# Side-chain swaps in a nanobody against a Murinocardiopsis flavida regulatory protein

The starting design was a nanobody (VHH) modelled against a regulatory protein from Murinocardiopsis flavida, possibly a single domain of it.

Target sequence: MRFPVDVSALTFRVAVPPREVLDFESGKPKTRADGTAQWRVGLMAMDGSEAELIRVNVPGPVTLAADESVSVVGMSCLHWSMGDRSGMSFSADRIAAAKPAASSGSASGGAK

Starting binder: QVQLVESGGGLVQAGGSLRLSCAASGFSISDAWLYWYRQAPGKEREWVAAIVGERGEIRYADSVKGRFTISRDNAKNTVYLQMNSLKPEDTAVYYCNVFERLSPNRFREYWGQGTQVTVSA

A model of the two together, with the target as the first chain:
């Protein structure tokens, strides 16, 4: 069963930059049910000084740099089971750069 | 108690080198995720280098690639940043940022106090 995840109290930084997911059996790029490429990013989900590393599936391609702050739209968690094993799989509809609004000093390197 | 203590900053001429150190106490860095950041006056803090993941993958910002080297010495519980071919635009306060590993996917974030690096033209 897939559960929506409320992320409003969390911030996210890129811990592991996005990579295309490969099909285990064929070694070729994995596609999602709608035919788009599946990518995976490691995010540090943060609440103050506490953090948890989660791996998030997202439609790709997507370009994000290490330690970039990101916004996450449409996060969900799939509880899966396979034989005697089970786990949680995180997905998001979109992950994008989310830098804070620049102060005058922060924007100085950007032209001004 | 946990402490990160940076050292090795200073004034250096363009083209010169510095080695920054970040000594950790209160936890082991052997499985921690290790970062260097810098912040120039009036700018946002930016990422410089990292050692991350279970295999210790090393990554660099494009602006420092080929000039800077991040490393660690687990016996001394210390993270290093070797900075070569320094440029005036490398002038900043450099921060050690460490994620202490509490369990496989749970971390505690710490920041050092920063050390000033000034590169004269």
């Amino acid at each position: 069963m897939r559960f929506p995840v409320d992320v409003s109290a969390l911030t996210f930084r890129v811990a592991v930059p996005p990579r295309e997911v490969l099909d285990f059996e064929s070694g070729k790029p994995k596609t999602r049910a709608d035919g788009t490429a599946q990518w995976r990013v490691g995010l540090m989900a943060m609440d103050g000084s506490e953090a948890e590393l989660i791996r998030v599936n997202v439609p790709g391609p997507v370009t994000l740099a290490a330690d970039e702050s990101v916004s996450v739209v449409g996060m969900s968690c799939l509880h899966w089971s396979m034989g005697d094993r089970s786990g949680m799989s995180f997905s998001a509809d979109r992950i994008a750069a989310a830098k804070p609004a620049a102060s005058s000093g922060s924007a100085s390197g950007g032209a001004k | 108690q946990v402490q990160l203590v940076e050292s090795g900053g200073g004034l250096v001429q363009a083209g010169g080198s510095l080695r920054l150190s970040c000594a950790a106490s209160g936890f082991s860095i052997s499985d921690a995720w290790l970062y260097w950041y810098r912040q120039a006056p009036g700018k946002e803090r930016e990422w410089v280098a990292a050692i991350v993941g279970e295999r210790g993958e090393i990554r660099y910002a494009d602006s420092v690639k080929g000039r800077f080297t991040i490393s660690r010495d687990n016996a001394k519980n210390t993270v290093y940043l070797q900075m070569n071919s320094l440029k005036p635009e490398d002038t900043a306060v450099y921060y050690c940022n460490v994620f202490e590993r509490l369990s496989p996917n749970r971390f505690r974030e710490y920041w050092g106090q920063g050390t000033q690096v000034t590169v004269s033209a």

All structures and binding effects here came from prediction, and none from laboratory measurement. Numbering runs sequentially along each chain rather than by an antibody scheme.

The binder's CDR3 lay along a target strand and its adjoining loop, with Asn105, Phe107 and Glu109 pairing backbone to backbone with target Leu53, Ala51 and Ser49, respectively. Binder Trp33, Phe99 and Phe107 gathered around target Met44. Target Arg13 was held by hydrogen bonds to binder Tyr37 and Asn97 and a salt bridge to binder Glu109.

## Round 1: Y35N/R59Q/F99Y/R108L

Y35N/R59Q/F99Y/R108L in the binder was expected to lower affinity sharply, and the starting design stayed. In CDR3, Phe99 had rested against target Arg13, Met44, Met46 and Ala51, and Arg108 against target Ser49. Binder Tyr35 (CDR1) and Arg59 (CDR2) had made little contact. The variant could not be placed reliably, and no single swap could be blamed.

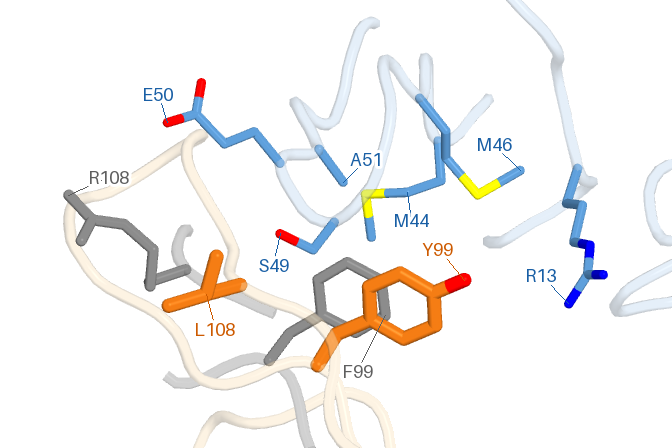
F99Y and R108L near target Arg13, Met44, Met46 and Ser49, with old side chains gray, new ones orange and target residues blue. Only one of the repeated predictions is pictured each time, with dashes for its possible hydrogen bonds; some don't hold up in repeat predictions, and the text doesn't count them.

## Round 2: F107I

F107I was a large predicted loss for binding and was dropped. The binder's Phe107 ring had lain against target Met44, whereas isoleucine gave no dependable complex. Hydrophobicity alone seemed insufficient, perhaps because a shorter, branched side chain cannot offer methionine a flat face.

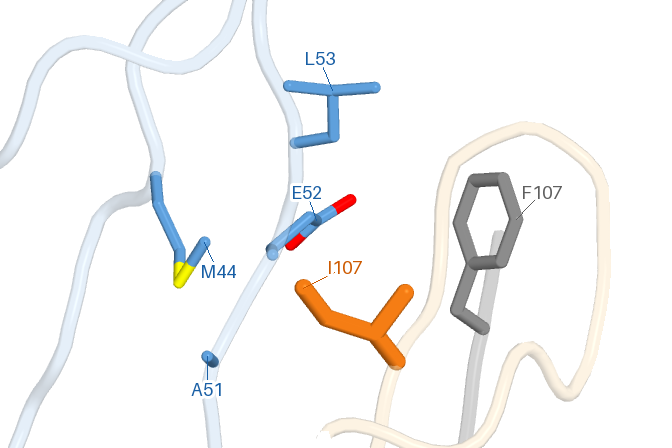
F107I beside target Met44, Ala51 and Leu53.

## Round 3: W33Y

On this prediction, W33Y would make binding little different, so tryptophan stayed. In CDR1, Trp33 had covered target Ala15, Met44 and Leu53, while the smaller tyrosine kept only Met44. The wider reach appeared dispensable.

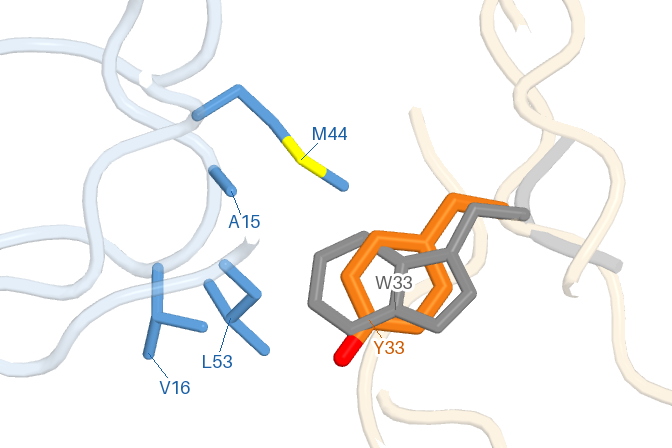
W33Y beside target Ala15, Met44 and Leu53.

## Round 4: Y35T/V52I/E57L/F107R

With Y35T/V52I/E57L/F107R, the binder was expected to bind far less tightly, and the set was discarded. Of the replaced residues, only Phe107 had steadily touched the target, and the variant found no convincing placement. Putting a charge beside target Met44 was a plausible cause, though it was not isolated.

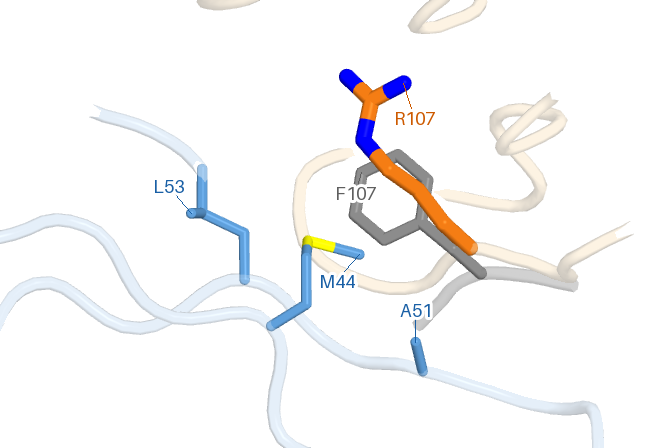
F107R beside target Met44, Ala51 and Leu53.

## Round 5: E57W

E57W in the binder was expected to lower affinity and was not kept. Neither side chain at this CDR2 position made a lasting target contact. The binder shifted, however, and its Glu109 stopped packing against target Ser49, suggesting an indirect cost.

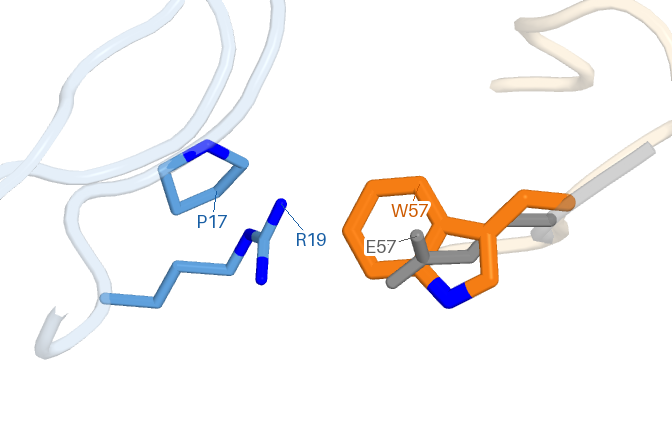
E57W with target Pro17 and Arg19.

## Round 6: F107E

F107E was a large computed loss for binding, leaving the starting design in place. The ring against target Met44 was gone, and no reliable arrangement emerged. A carboxylate is costly to strip of water and probably suited this nonpolar patch poorly.

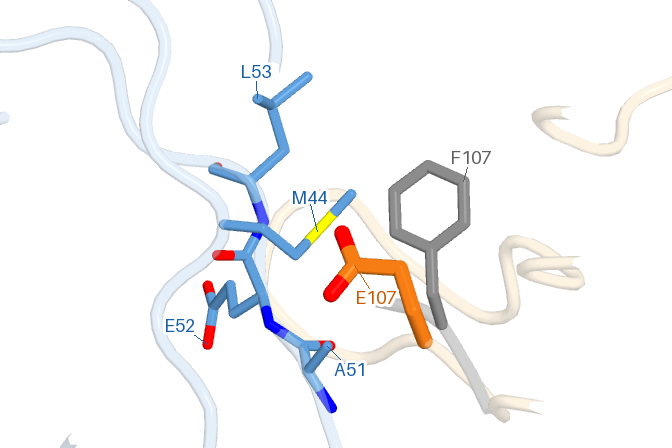
F107E laid onto the earlier design's pose, near target Met44, Ala51 and Glu52.

## Round 7: E109D

On this prediction, E109D would make binding stronger, and the variant became the best design so far. The shorter CDR3 side chain gave up the salt bridge to target Arg13, while packing and backbone pairing with target Ser49 survived. In the framework, binder Tyr37 gained a hydrogen bond to the backbone of target Asp67, and binder Glu44 met target Pro100. The salt bridge was apparently worth less than it looked.

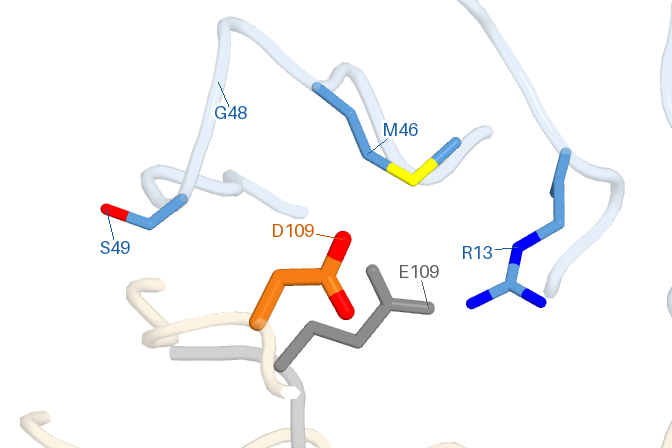
E109D beside target Arg13, Gly48 and Ser49.

## Round 8: R106Y

With R106Y, the binder was expected to bind more tightly, and the swap was carried forward alongside E109D. In CDR3, Arg106 had leaned on target Glu52, whereas tyrosine packed against target Glu50 and hydrogen-bonded to it. Binder Tyr35 and Phe107 gained packing on target Arg13 and Ala51, respectively. Together these may have outweighed the hydrogen bonds that binder Tyr37 and Arg59 lost to the target backbone at Asp67 and Ala15.

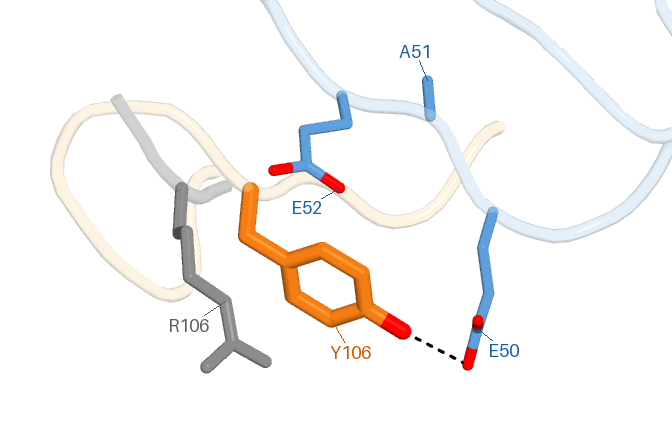
R106Y beside target Glu50, Ala51 and Glu52.

## Round 9: S28T/V52T/Y106R/D109Q

S28T/V52T/Y106R/D109Q in the binder was expected to raise affinity, and this became the best design so far. Binder Gln109 kept the contacts with target Ser49 and added a hydrogen bond to the backbone of target Gly48. An amide can donate such a bond, unlike a carboxylate. The restored Arg106 returned to target Glu52, while Thr28 (CDR1) made no steady contact and Thr52 (CDR2) only grazed target Asp67, as valine had. Binder Trp33 and Arg108 regained packing on target Leu53 and Ser49. This round alone could not apportion the credit.

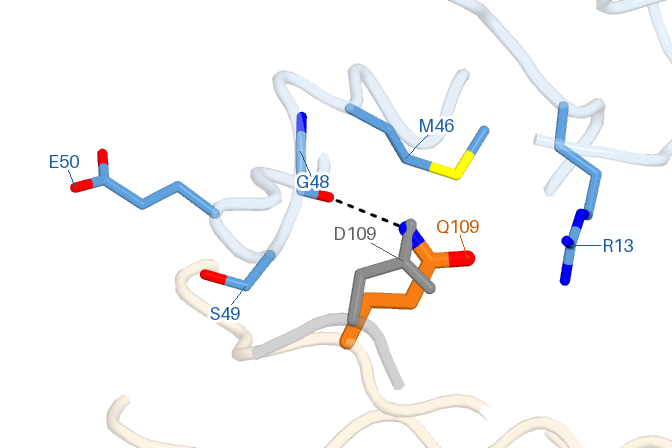
D109Q beside target Arg13, Gly48 and Ser49.

## Round 10: Q109E

Q109E was a predicted loss for binding, so glutamine stayed. Glutamate recovered the salt bridge to target Arg13 but lost the bond to target Gly48, and the binder shifted. Because the two side chains are nearly the same size, this single swap suggested that the site preferred a neutral hydrogen-bond donor to a charge.

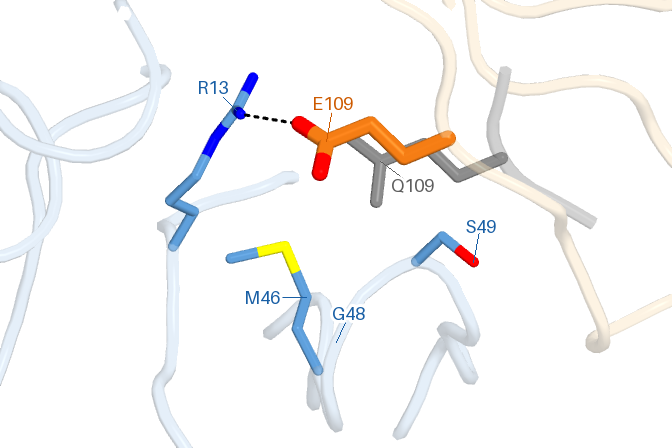
Q109E beside target Arg13, Gly48 and Ser49.

## Round 11: Q109F

On this prediction, Q109F would leave binding about the same, and it was not adopted. In a shifted pose, the ring spread over target Met46 and the stretch from Gly48 to Ala51, with backbone pairing to Ser49 intact. Broader packing may have offset the lost hydrogen bond to target Gly48.

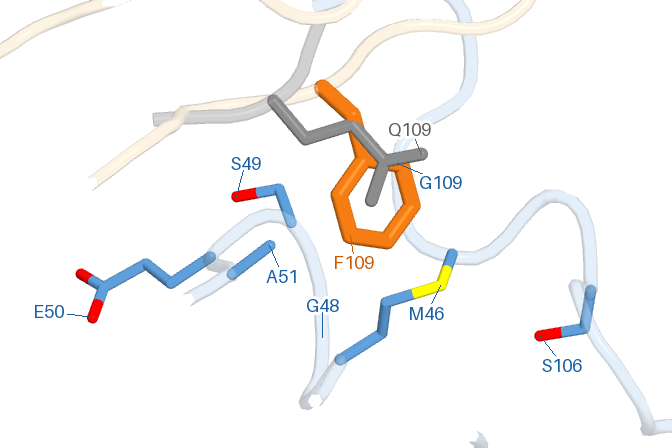
Q109F beside target Met46, Gly48, Ser49, Glu50 and Ala51.

## Round 12: N97T

With N97T, the binder was expected to bind far less tightly, and asparagine was retained. At the base of CDR3, Asn97 had hydrogen-bonded to target Arg13, which the shorter, branched threonine did not engage. Binder Tyr37 also lost its packing on that arginine, Arg108 its packing on target Ser49, and Gln109 its bond to target Gly48. Asn97 thus seemed to support contacts beyond its own.

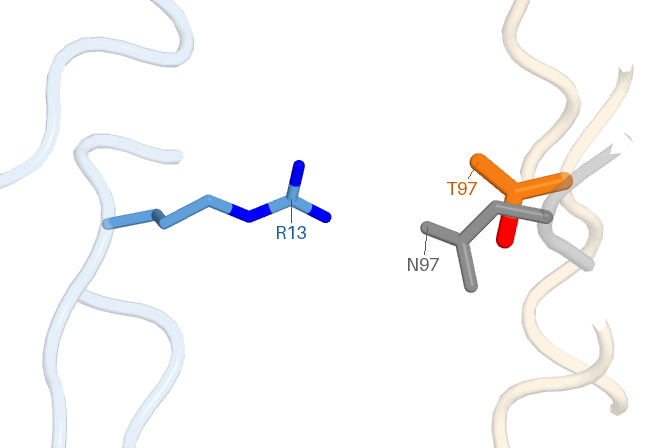
N97T beside target Arg13.

## Round 13: F99L

F99L in the binder was expected to leave affinity roughly intact, and it was not taken up. Leucine kept target Met44 but let go of Arg13, Met46 and Ala51. Binder Trp33 and Arg108 also slipped off target Leu53 and Ser49. The thinner contacts did not explain the tie, unless covering Met44 was this position's main job.

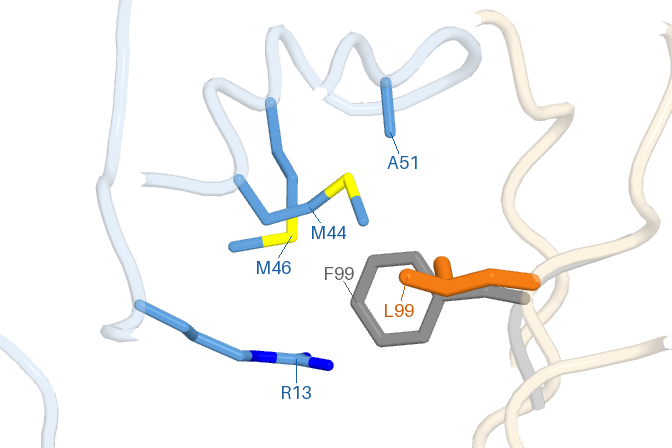
F99L among target Arg13, Met44, Met46 and Ala51.

## Round 14: F107Y

F107Y was essentially binding-neutral in the model, so phenylalanine remained. Tyrosine preserved the packing on target Met44 and Ala51 and the backbone bond to Ala51. Set against isoleucine and glutamate, this pointed to the aromatic ring as the useful feature.

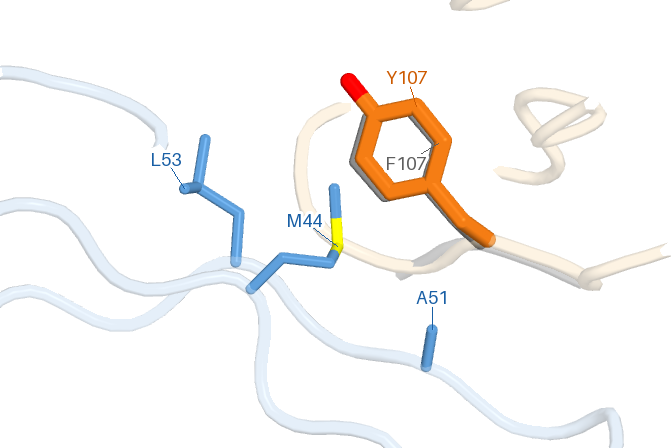
F107Y beside target Met44, Ala51 and Leu53.

## Round 15: R59Y

On this prediction, R59Y would make binding weaker, and it was set aside. By this stage Arg59, in CDR2, lay against target Ala66 and formed a salt bridge with target Asp67. Tyrosine kept the packing but could not pair charges, which probably accounted for the decline.

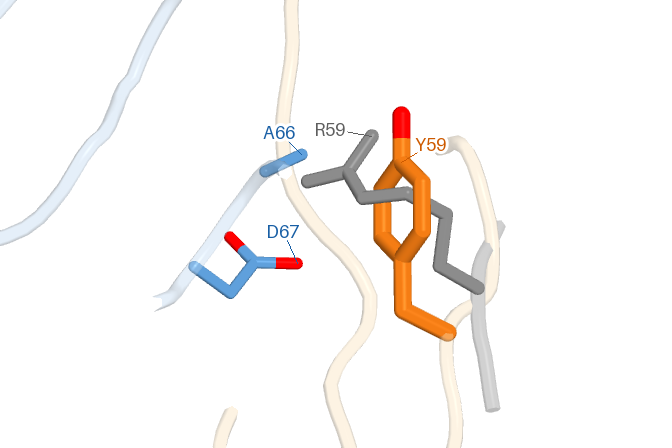
R59Y beside target Ala66 and Asp67.

## Round 16: F107G

With F107G, the binder was expected to bind much less tightly, and the swap was rejected. Glycine retained the backbone bond to target Ala51 but had no side chain to cover it or Met44. The pose moved, and binder Phe99 came away from target Arg13. Backbone pairing apparently could not stand in for the ring.

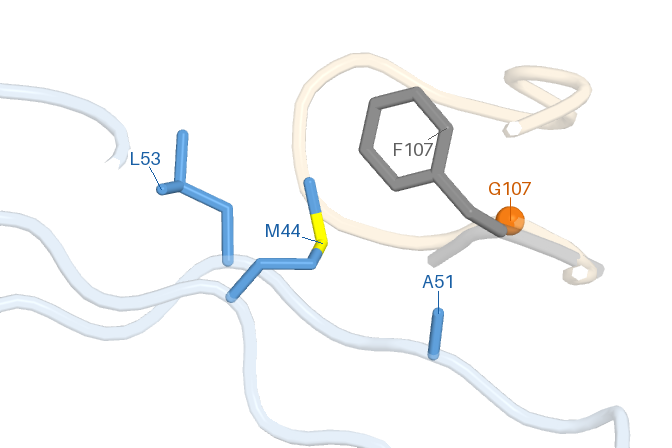
F107G beside target Met44, Ala51 and Leu53.

## Round 17: N97G

N97G in the binder was expected to lower affinity greatly and was dropped. The hydrogen bond to target Arg13 vanished, binder Tyr37 and Phe99 stopped packing on that arginine, and binder Gln109 lost its bond to target Gly48. Since glycine and threonine both fared badly, the missing amide was a likelier cause than crowding.

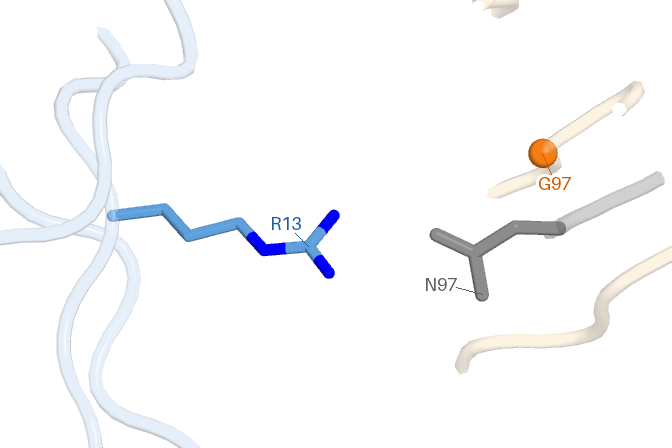
N97G beside target Arg13.

## Round 18: Y35L/F99L/R106L/R108Y

Y35L/F99L/R106L/R108Y was a large predicted loss for binding and was not kept. The binder sat differently, with Leu99 on target Arg55 and both Leu106 and Tyr108 on target Trp80, in place of their former partners. Binder Tyr35 had packed against target Arg13 and Asp67, but leucine merely brushed target Leu53. F99L had been tolerated alone, which implicated the other swaps or the combination.

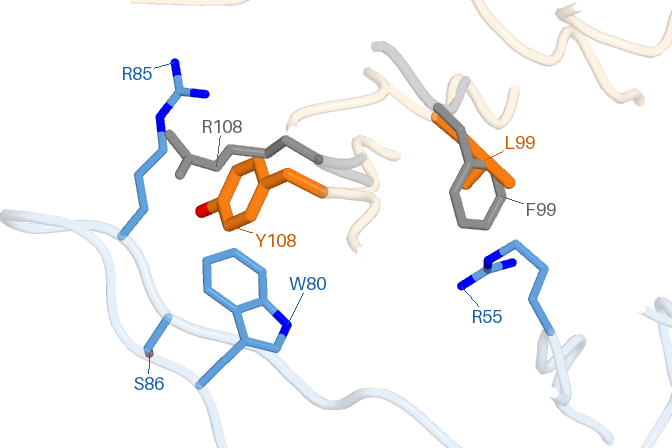
F99L and R108Y near target Arg55 and Trp80, with the old binder laid onto the new pose.

## Round 19: Y35W/F99I/N105K/F107T

On this prediction, Y35W/F99I/N105K/F107T would make binding far weaker, and the best design so far stood. The replaced residues had together engaged a surface including target Arg13, Met44, Ala51 and Leu53, and the variant had no trustworthy placement. Removing the Phe107 ring fitted earlier losses, but its share could not be separated.

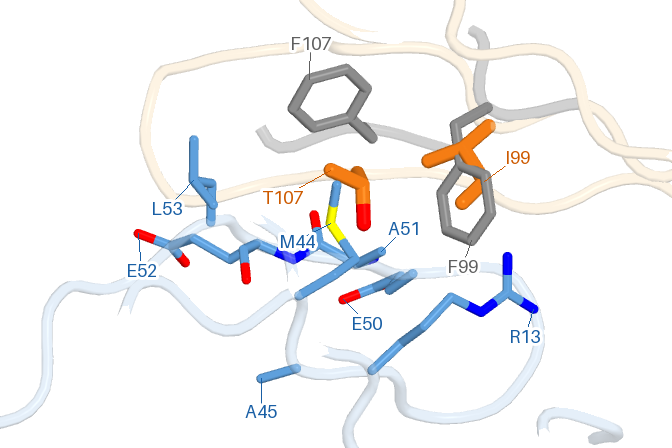
F99I and F107T laid onto the earlier design's pose, near target Arg13, Met44, Ala51 and Leu53.

## The resulting design and what the target wants

The best design overall came from round 9 and differed from the start by S28T/V52T/E109Q. It was predicted to bind far better, with a confidently modelled interface.

Final binder: QVQLVESGGGLVQAGGSLRLSCAASGFTISDAWLYWYRQAPGKEREWVAAITGERGEIRYADSVKGRFTISRDNAKNTVYLQMNSLKPEDTAVYYCNVFERLSPNRFRQYWGQGTQVTVSA

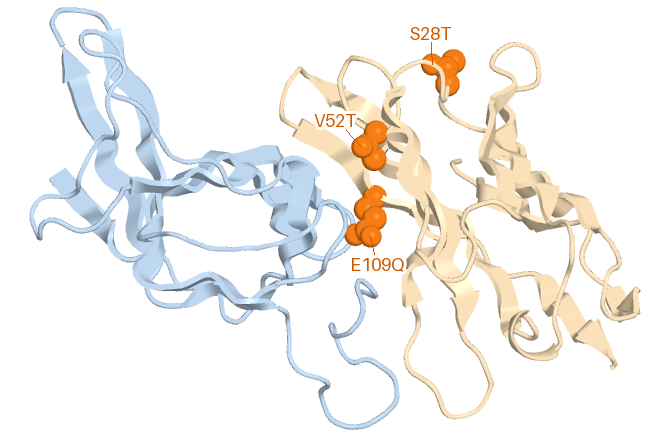
The whole final complex, with the target pale blue, the binder pale orange and side chains that differ from the start as orange spheres.

The predictions favored a CDR3 paired with the target backbone at Ser49, Ala51 and Leu53, anchored by phenylalanine or tyrosine at binder position 107 against target Met44 and by asparagine at 97 against target Arg13. They also favored binder Arg59 opposite target Asp67. At binder position 109, glutamine bonded to target Gly48, or a broadly packing phenylalanine, served better than glutamate despite its salt bridge.

Elsewhere in the binder, position 33 accepted tyrosine and 99 accepted leucine, each still touching target Met44. Tyrosine at 106 helped alongside Asp109 but was not tried with Gln109. The predictions argued against nonaromatic side chains at 107, losing the amide at 97, giving up the charge at 59, tryptophan at 57, and replacing several of the interface's aromatic residues at once.